Researcher: The target is a DUF3489 domain-containing protein from Alphaproteobacteria.

Target sequence: MIALLSRQDGATIEVLIAATGWLPHTVRAVLSGLRKKGHRIDRQKDGDAGSVYRILLSPTVEAAPSVSDAAV

Starting minibinder: SAQLRELLDIAGEADGLLRRARREPGYRRYAVRIAKVLANDEIEIARDNGYVELMNLGYELRAALAGRPPSIRRLLRIARRMKRVSRRLINQ

This is the structural model for those sequences.
Amino acid sequence: MIALLSRQDGATIEVLIAATGWLPHTVRAVLSGLRKKGHRIDRQKDGDAGSVYRILLSPTVEAAPSVSDAAV
Amino acid sequence: SAQLRELLDIAGEADGLLRRARREPGYRRYAVRIAKVLANDEIEIARDNGYVELMNLGYELRAALAGRPPSIRRLLRIARRMKRVSRRLINQ
Repeated sequence: MIALLSRQDGATIEVLIAATGWLPHTVRAVLSGLRKKGHRIDRQKDGDAGSVYRILLSPTVEAAPSVSDAAV
Repeated sequence: SAQLRELLDIAGEADGLLRRARREPGYRRYAVRIAKVLANDEIEIARDNGYVELMNLGYELRAALAGRPPSIRRLLRIARRMKRVSRRLINQ
């Protein structure tokens, strides 16, 4: 999911659902959780496909993202 | 519009979660937590696209979710209004 959000074009909810196989509310909950962890998630309004979500890369993003958080 | 479809989808997810929480007490805490996420998304998307009625319903849902305890019946009433308003706007 982060790889799709990191692309310059970002991803719609429909793209994120298709890539993960998750329910729509699960995708939205994970996006909210990424914001809580300090990720900057931008939302663009577009006319044709709905909201487009994109992660804005930050030098502080790698502060322990791979440590024990995977166990939770 | 695609934005109205997205707002309807959010309302439908909230309705489904809350209906399950009414049937299954053990699901209630999870459903309330997820419904808060959905309410914030409804507010944000509706605001940015000028859907004032849906924005206000999102705020109502968020306020009702802050109850101690929140009323599932009230939450369902709000979610169903969000669905009805979204469908009405799509059909205009």

Modeller: All structures and outcomes here are computed, and none is confirmed by experiment.

Researcher: Is the binder's I34R mutant predicted to bind better, worse or the same as the starting design?

Modeller: Far worse. Binder Ile34 rests against target His25, and with arginine there is no reliable bound arrangement. A long, charged side chain probably suits this spot poorly. The starting design remains the parent sequence.

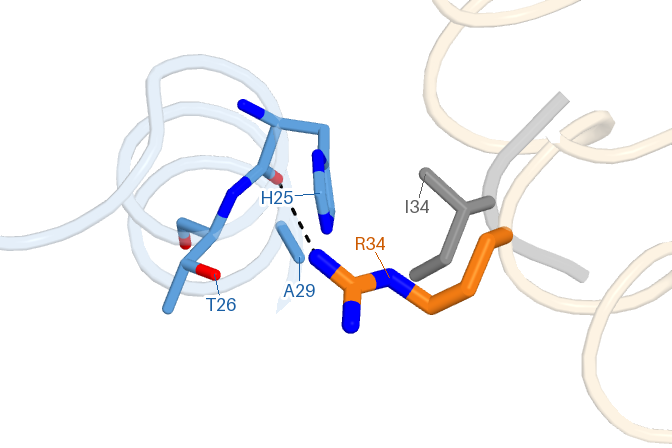
I34R near target His25, Thr26 and Ala29, with the old side chain gray, the new one orange and target residues blue. Each close-up shows one of several predicted models, with close polar atoms joined by dashes; some don't hold up in repeat predictions, and the text doesn't count them.

Researcher: Does N49D improve predicted binding?

Modeller: Yes. Asn49, on the binder's second helix, only grazes target Arg43 and Lys45. Aspartate is similar in size but negative, and forms salt bridges with both, which likely explains the gain. Elsewhere, binder Gln3 gains contact with target Lys45, while binder Ala2 leaves target Ala49 and binder Glu44 loses a backbone hydrogen bond to target Arg43. N49D joins the parent sequence.

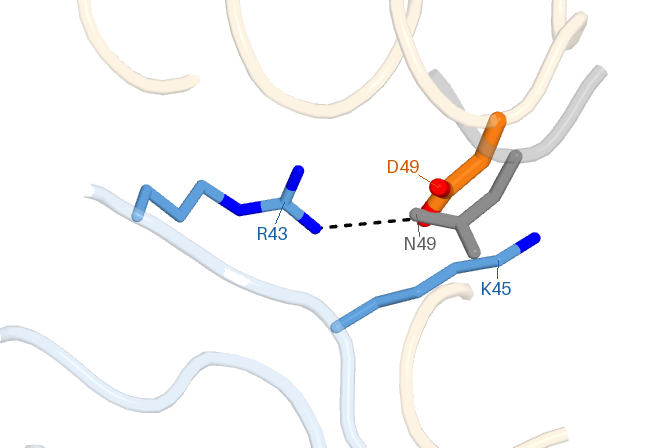
N49D with target Arg43 and Lys45.

Researcher: Does E6H+I45W improve modelled binding, or is it a liability?

Modeller: It's a severe liability. Binder Glu6 forms a salt bridge with target Arg28 and hydrogen bonds with target Ser51, while binder Ile45 lies against target Arg43. The mutant cannot be placed reliably. Lost charge, added bulk or both could be responsible.

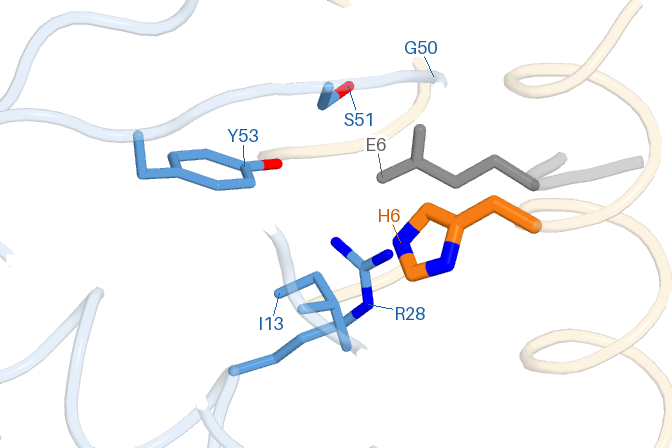
E6H overlaid on the parent pose, near target Arg28 and Ser51.

Researcher: After E13M, is the binder expected to bind more or less avidly?

Modeller: Much less avidly, it seems. Glu13, on the binder's first helix, touches target Pro24 and His25 and hydrogen-bonds to that histidine's backbone and side chain. Methionine is a poor hydrogen-bond partner, which may be why no convincing complex emerges.

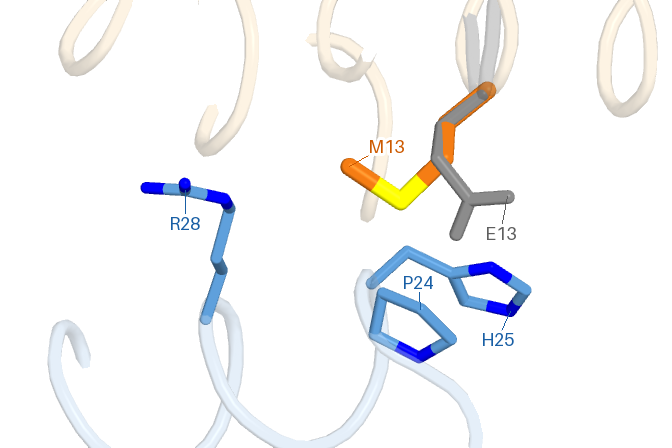
E13M overlaid on the parent pose, near target Pro24 and His25.

Researcher: Is D41V+D49E predicted to be better, worse or the same as the parent sequence?

Modeller: Far worse, with no dependable binding position. Binder Asp41 pairs with target Arg28, and binder Asp49 with target Arg43 and Lys45. Valine removes one charge and glutamate moves the other outward, so either could upset the pairing.

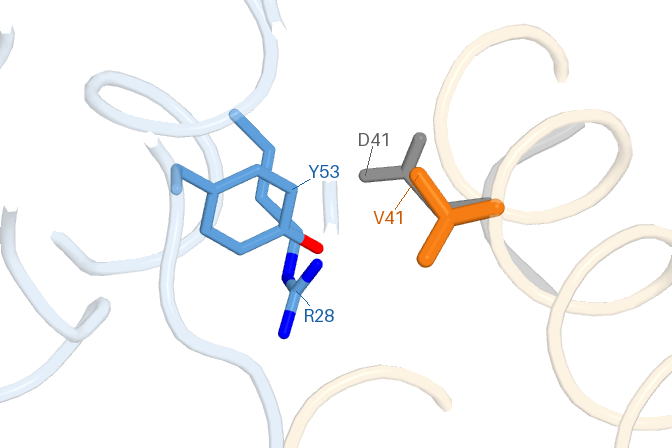
D41V overlaid on the parent pose, near target Arg28 and Tyr53.

Researcher: Does L17Q+V37Y improve computed binding?

Modeller: No, it makes it much worse. Binder Leu17 sits against target His25, and binder Val37 against target Arg28 and Ser32. The mutant's placement is uncertain. Glutamine may be too polar or tyrosine too large, but their effects can't be separated.

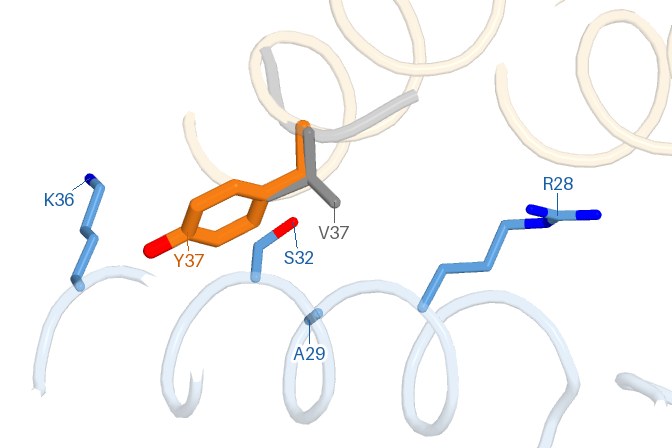
V37Y with target Arg28, Ala29, Ser32 and Lys36.

Researcher: Does E13R help predicted binding, or is it a liability?

Modeller: It's a major liability, leaving no trustworthy complex. Binder Glu13 can accept hydrogen bonds from target His25, whereas arginine's side chain is a donor. It would also bring positive charge near target Arg28, plausibly adding repulsion.

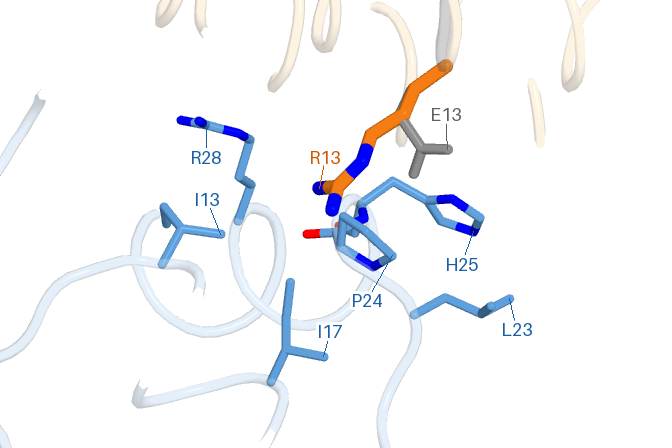
E13R overlaid on the parent pose, near target Pro24, His25 and Arg28.

Researcher: After A2F+E6S, is modelled binding more or less avid?

Modeller: Far less avid, it seems. In the parent sequence, binder Ala2 touches target Asp48, and binder Glu6 engages target Arg28 and Ser51. Serine cannot keep the salt bridge, and phenylalanine might crowd its neighbours. Without a credible bound structure, the cause stays open.

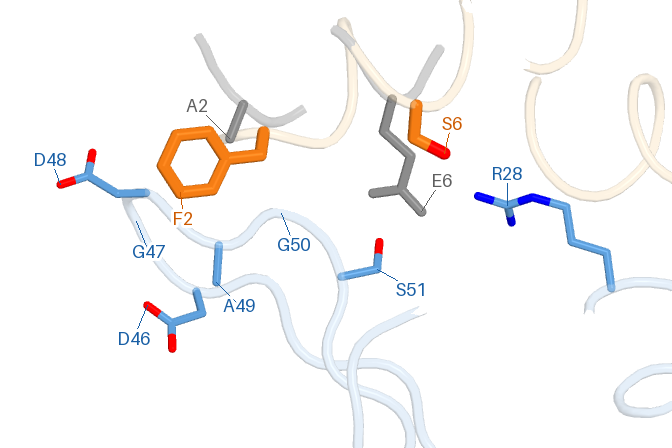
A2F+E6S overlaid on the parent pose, near target Arg28, Asp48 and Ser51.

Researcher: Is predicted binding better, worse or the same with I10V+E44S?

Modeller: Far worse. Binder Ile10 leans on target Arg28, and binder Glu44 forms a salt bridge with target Arg35. Both mutations shorten a side chain, and no clear binding mode survives. Reduced packing, lost charge or both may matter.

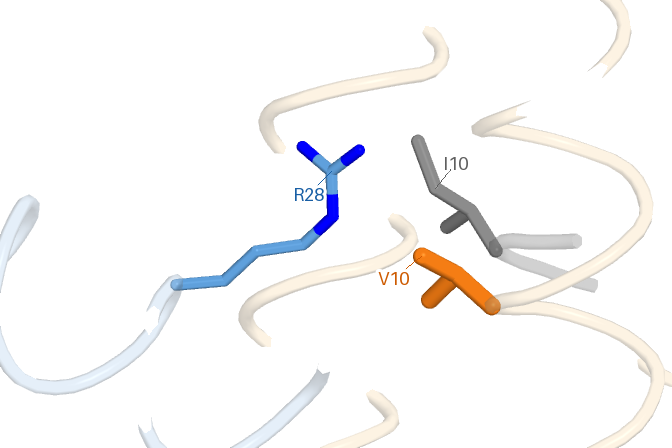
I10V overlaid on the parent pose, beside target Arg28.

Researcher: Does Q3M+E13Q improve predicted binding?

Modeller: Yes. Binder Met3 keeps the contact with target Lys45 and adds target Gly50. Binder Gln13 still touches target Pro24 and His25, keeping the hydrogen bond to the histidine's backbone but losing the one to its side chain. Target Arg43 switches its salt bridge from binder Asp49 to binder Glu44.

Neither mutation can take the credit alone. Still, glutamine shares glutamate's length and has an accepting oxygen, which may explain why it is tolerated where methionine and arginine are not. Both mutations join the parent sequence.

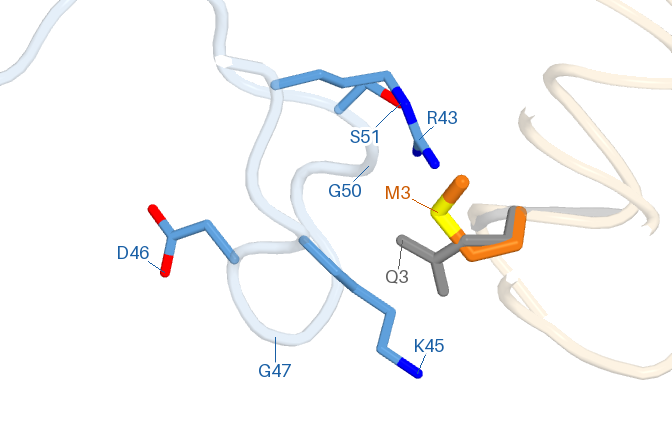
Q3M with target Lys45, Gly50 and their neighbours.

Researcher: Does D48E improve modelled binding, or is it a liability?

Modeller: It's a serious liability. Binder Asp48 forms a salt bridge with target Arg43. Glutamate keeps the charge and adds just one methylene group, yet the complex becomes unreliable. That suggests the side chain's reach matters here.

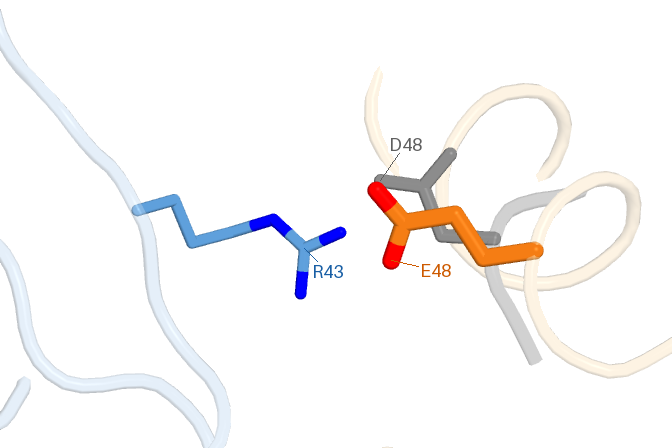
D48E overlaid on the parent pose, beside target Arg43.

Researcher: After Y27Q+I34L, is binding expected to be more or less avid?

Modeller: Apparently neither; predicted binding looks about unchanged. Binder Tyr27 only brushes target His25, and glutamine makes no lasting contact. Binder Leu34 meets that histidine as isoleucine does, so a similar hydrophobic side chain seems acceptable. The pair isn't carried forward.

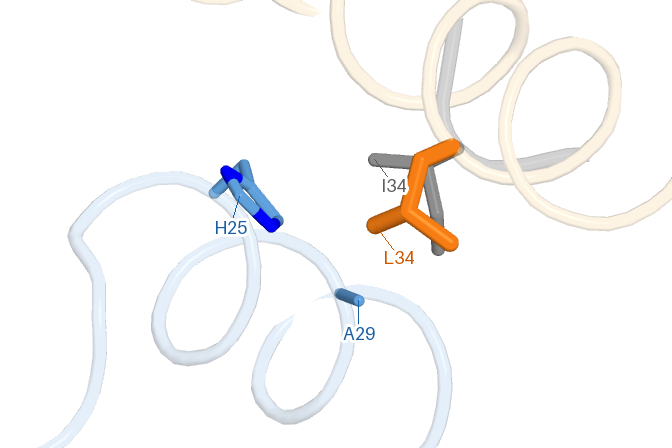
I34L with target His25 and Ala29.

Researcher: Is Y27D+I34K predicted to bind better, worse or the same?

Modeller: Far worse. Binder Asp27 has no stable contact, and binder Lys34 lies against target Ala29 instead of His25. Binder Tyr30 now touches that histidine, while binder Leu38 loses target Arg28. Together with I34R, this suggests position 34 prefers a hydrophobic residue to a positive one, though Y27D may contribute.

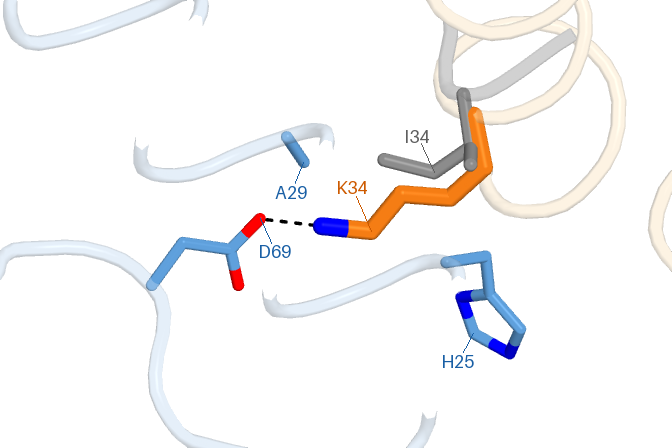
I34K with target His25, Ala29 and Asp69.

Researcher: Does D48K improve computed binding?

Modeller: No, it makes it far worse, with no settled docking arrangement. Lysine replaces the negative charge of binder Asp48 with a positive one, probably turning attraction to target Arg43 into repulsion.

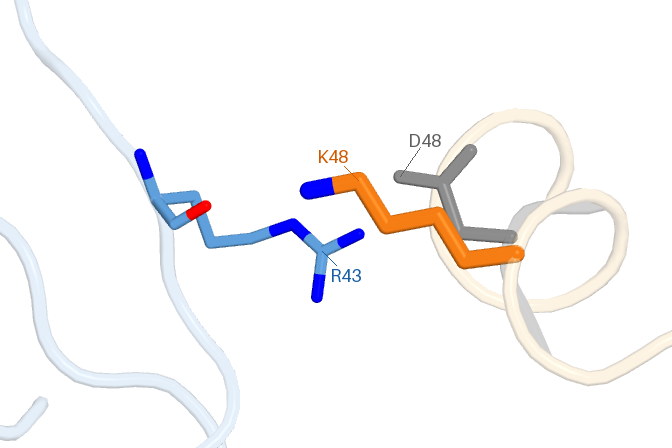
D48K overlaid on the parent pose, beside target Arg43.

Researcher: Is I10D+Q13E a predicted improvement or a liability?

Modeller: A large liability. Binder Ile10 rests on target Arg28, and binder Gln13 on target Pro24 and His25; the mutant's contacts are too uncertain to read. Glutamate at 13 is tolerated in earlier designs, so suspicion falls on losing the hydrophobic surface at 10, although that change isn't isolated.

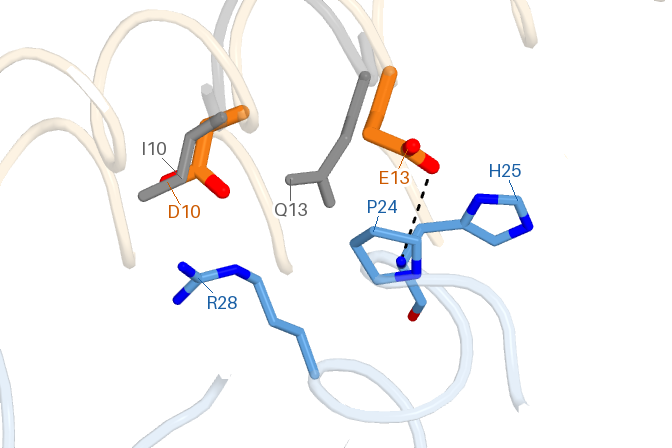
I10D+Q13E with target Pro24, His25 and Arg28.

Researcher: After A2P+E6K, is modelled binding more or less avid?

Modeller: Much less avid, it seems, and no reliable complex forms. Binder Ala2 only skims target Asp48, Ala49 and Gly50, but proline could alter the start of the binder's helix. Lysine at 6 would replace the salt bridge to target Arg28 with like charges. Either could hurt.

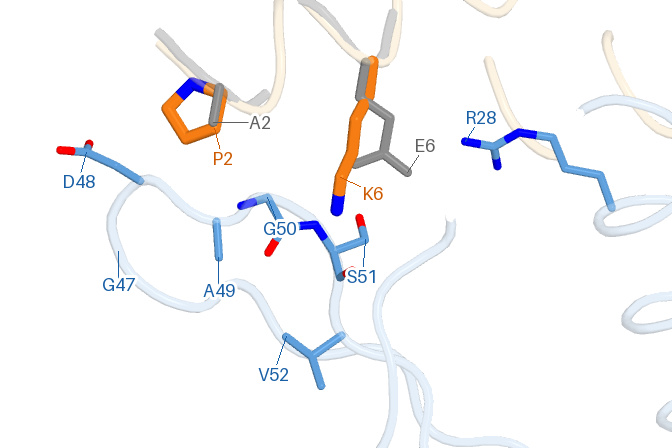
A2P+E6K overlaid on the parent pose, near target Arg28, Asp48 and Ser51.

Researcher: Is A2R+D48E predicted to be better, worse or the same as the parent sequence?

Modeller: Far worse, without a convincing placement. Binder Ala2 has little target contact, whereas binder Asp48 pairs with target Arg43. D48E alone causes a large drop, so this says little about arginine at 2.

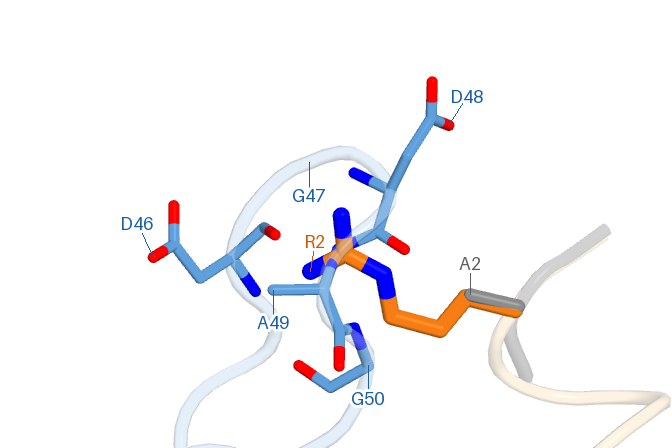
A2R overlaid on the parent pose, near target Asp48, Ala49 and Gly50.

Researcher: Which design comes out best overall?

Modeller: The one carrying Q3M+E13Q+N49D. It is predicted to bind far better than the start, with a confidently modelled interface.

Its sequence: SAMLRELLDIAGQADGLLRRARREPGYRRYAVRIAKVLANDEIEIARDDGYVELMNLGYELRAALAGRPPSIRRLLRIARRMKRVSRRLINQ

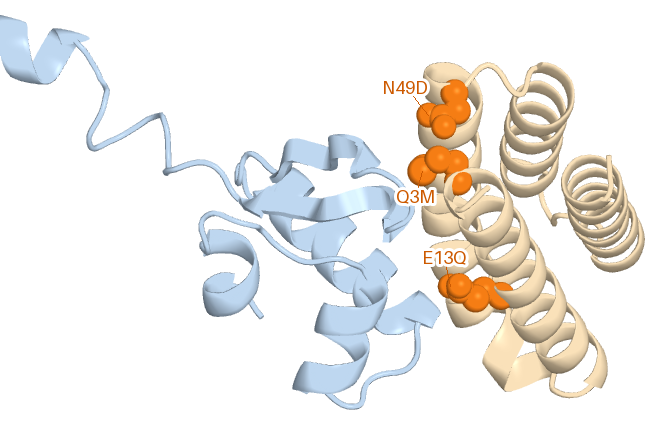
The final complex, with the target pale blue, the binder pale orange and the side chains changed by Q3M+E13Q+N49D as orange spheres.

Researcher: What does this target want from a binder?

Modeller: The predictions favor two helices presenting acidic side chains to the target's basic ones. Binder Glu6 and Asp41 pair with target Arg28, binder Glu44 with target Arg35 and Arg43, binder Asp48 with target Arg43, and binder Asp49 with target Lys45. The clearest evidence is for aspartate at 48 and 49.

They also favor hydrophobic packing: binder Ile10, Leu17, Val37, Leu38 and isoleucine or leucine at 34 cover the target helix bearing His25 and Arg28, while binder Ile45 and Met3 meet target Arg43 and Lys45, respectively. Binder position 13 suits glutamine or glutamate, which can accept a hydrogen bond from the backbone of target His25.

In the binder, they argue against positive charge at 34, methionine or arginine at 13, and lysine or even glutamate at 48. Replacing Glu6, Ile10 or Asp41 also looks risky, though that evidence comes only from paired mutations.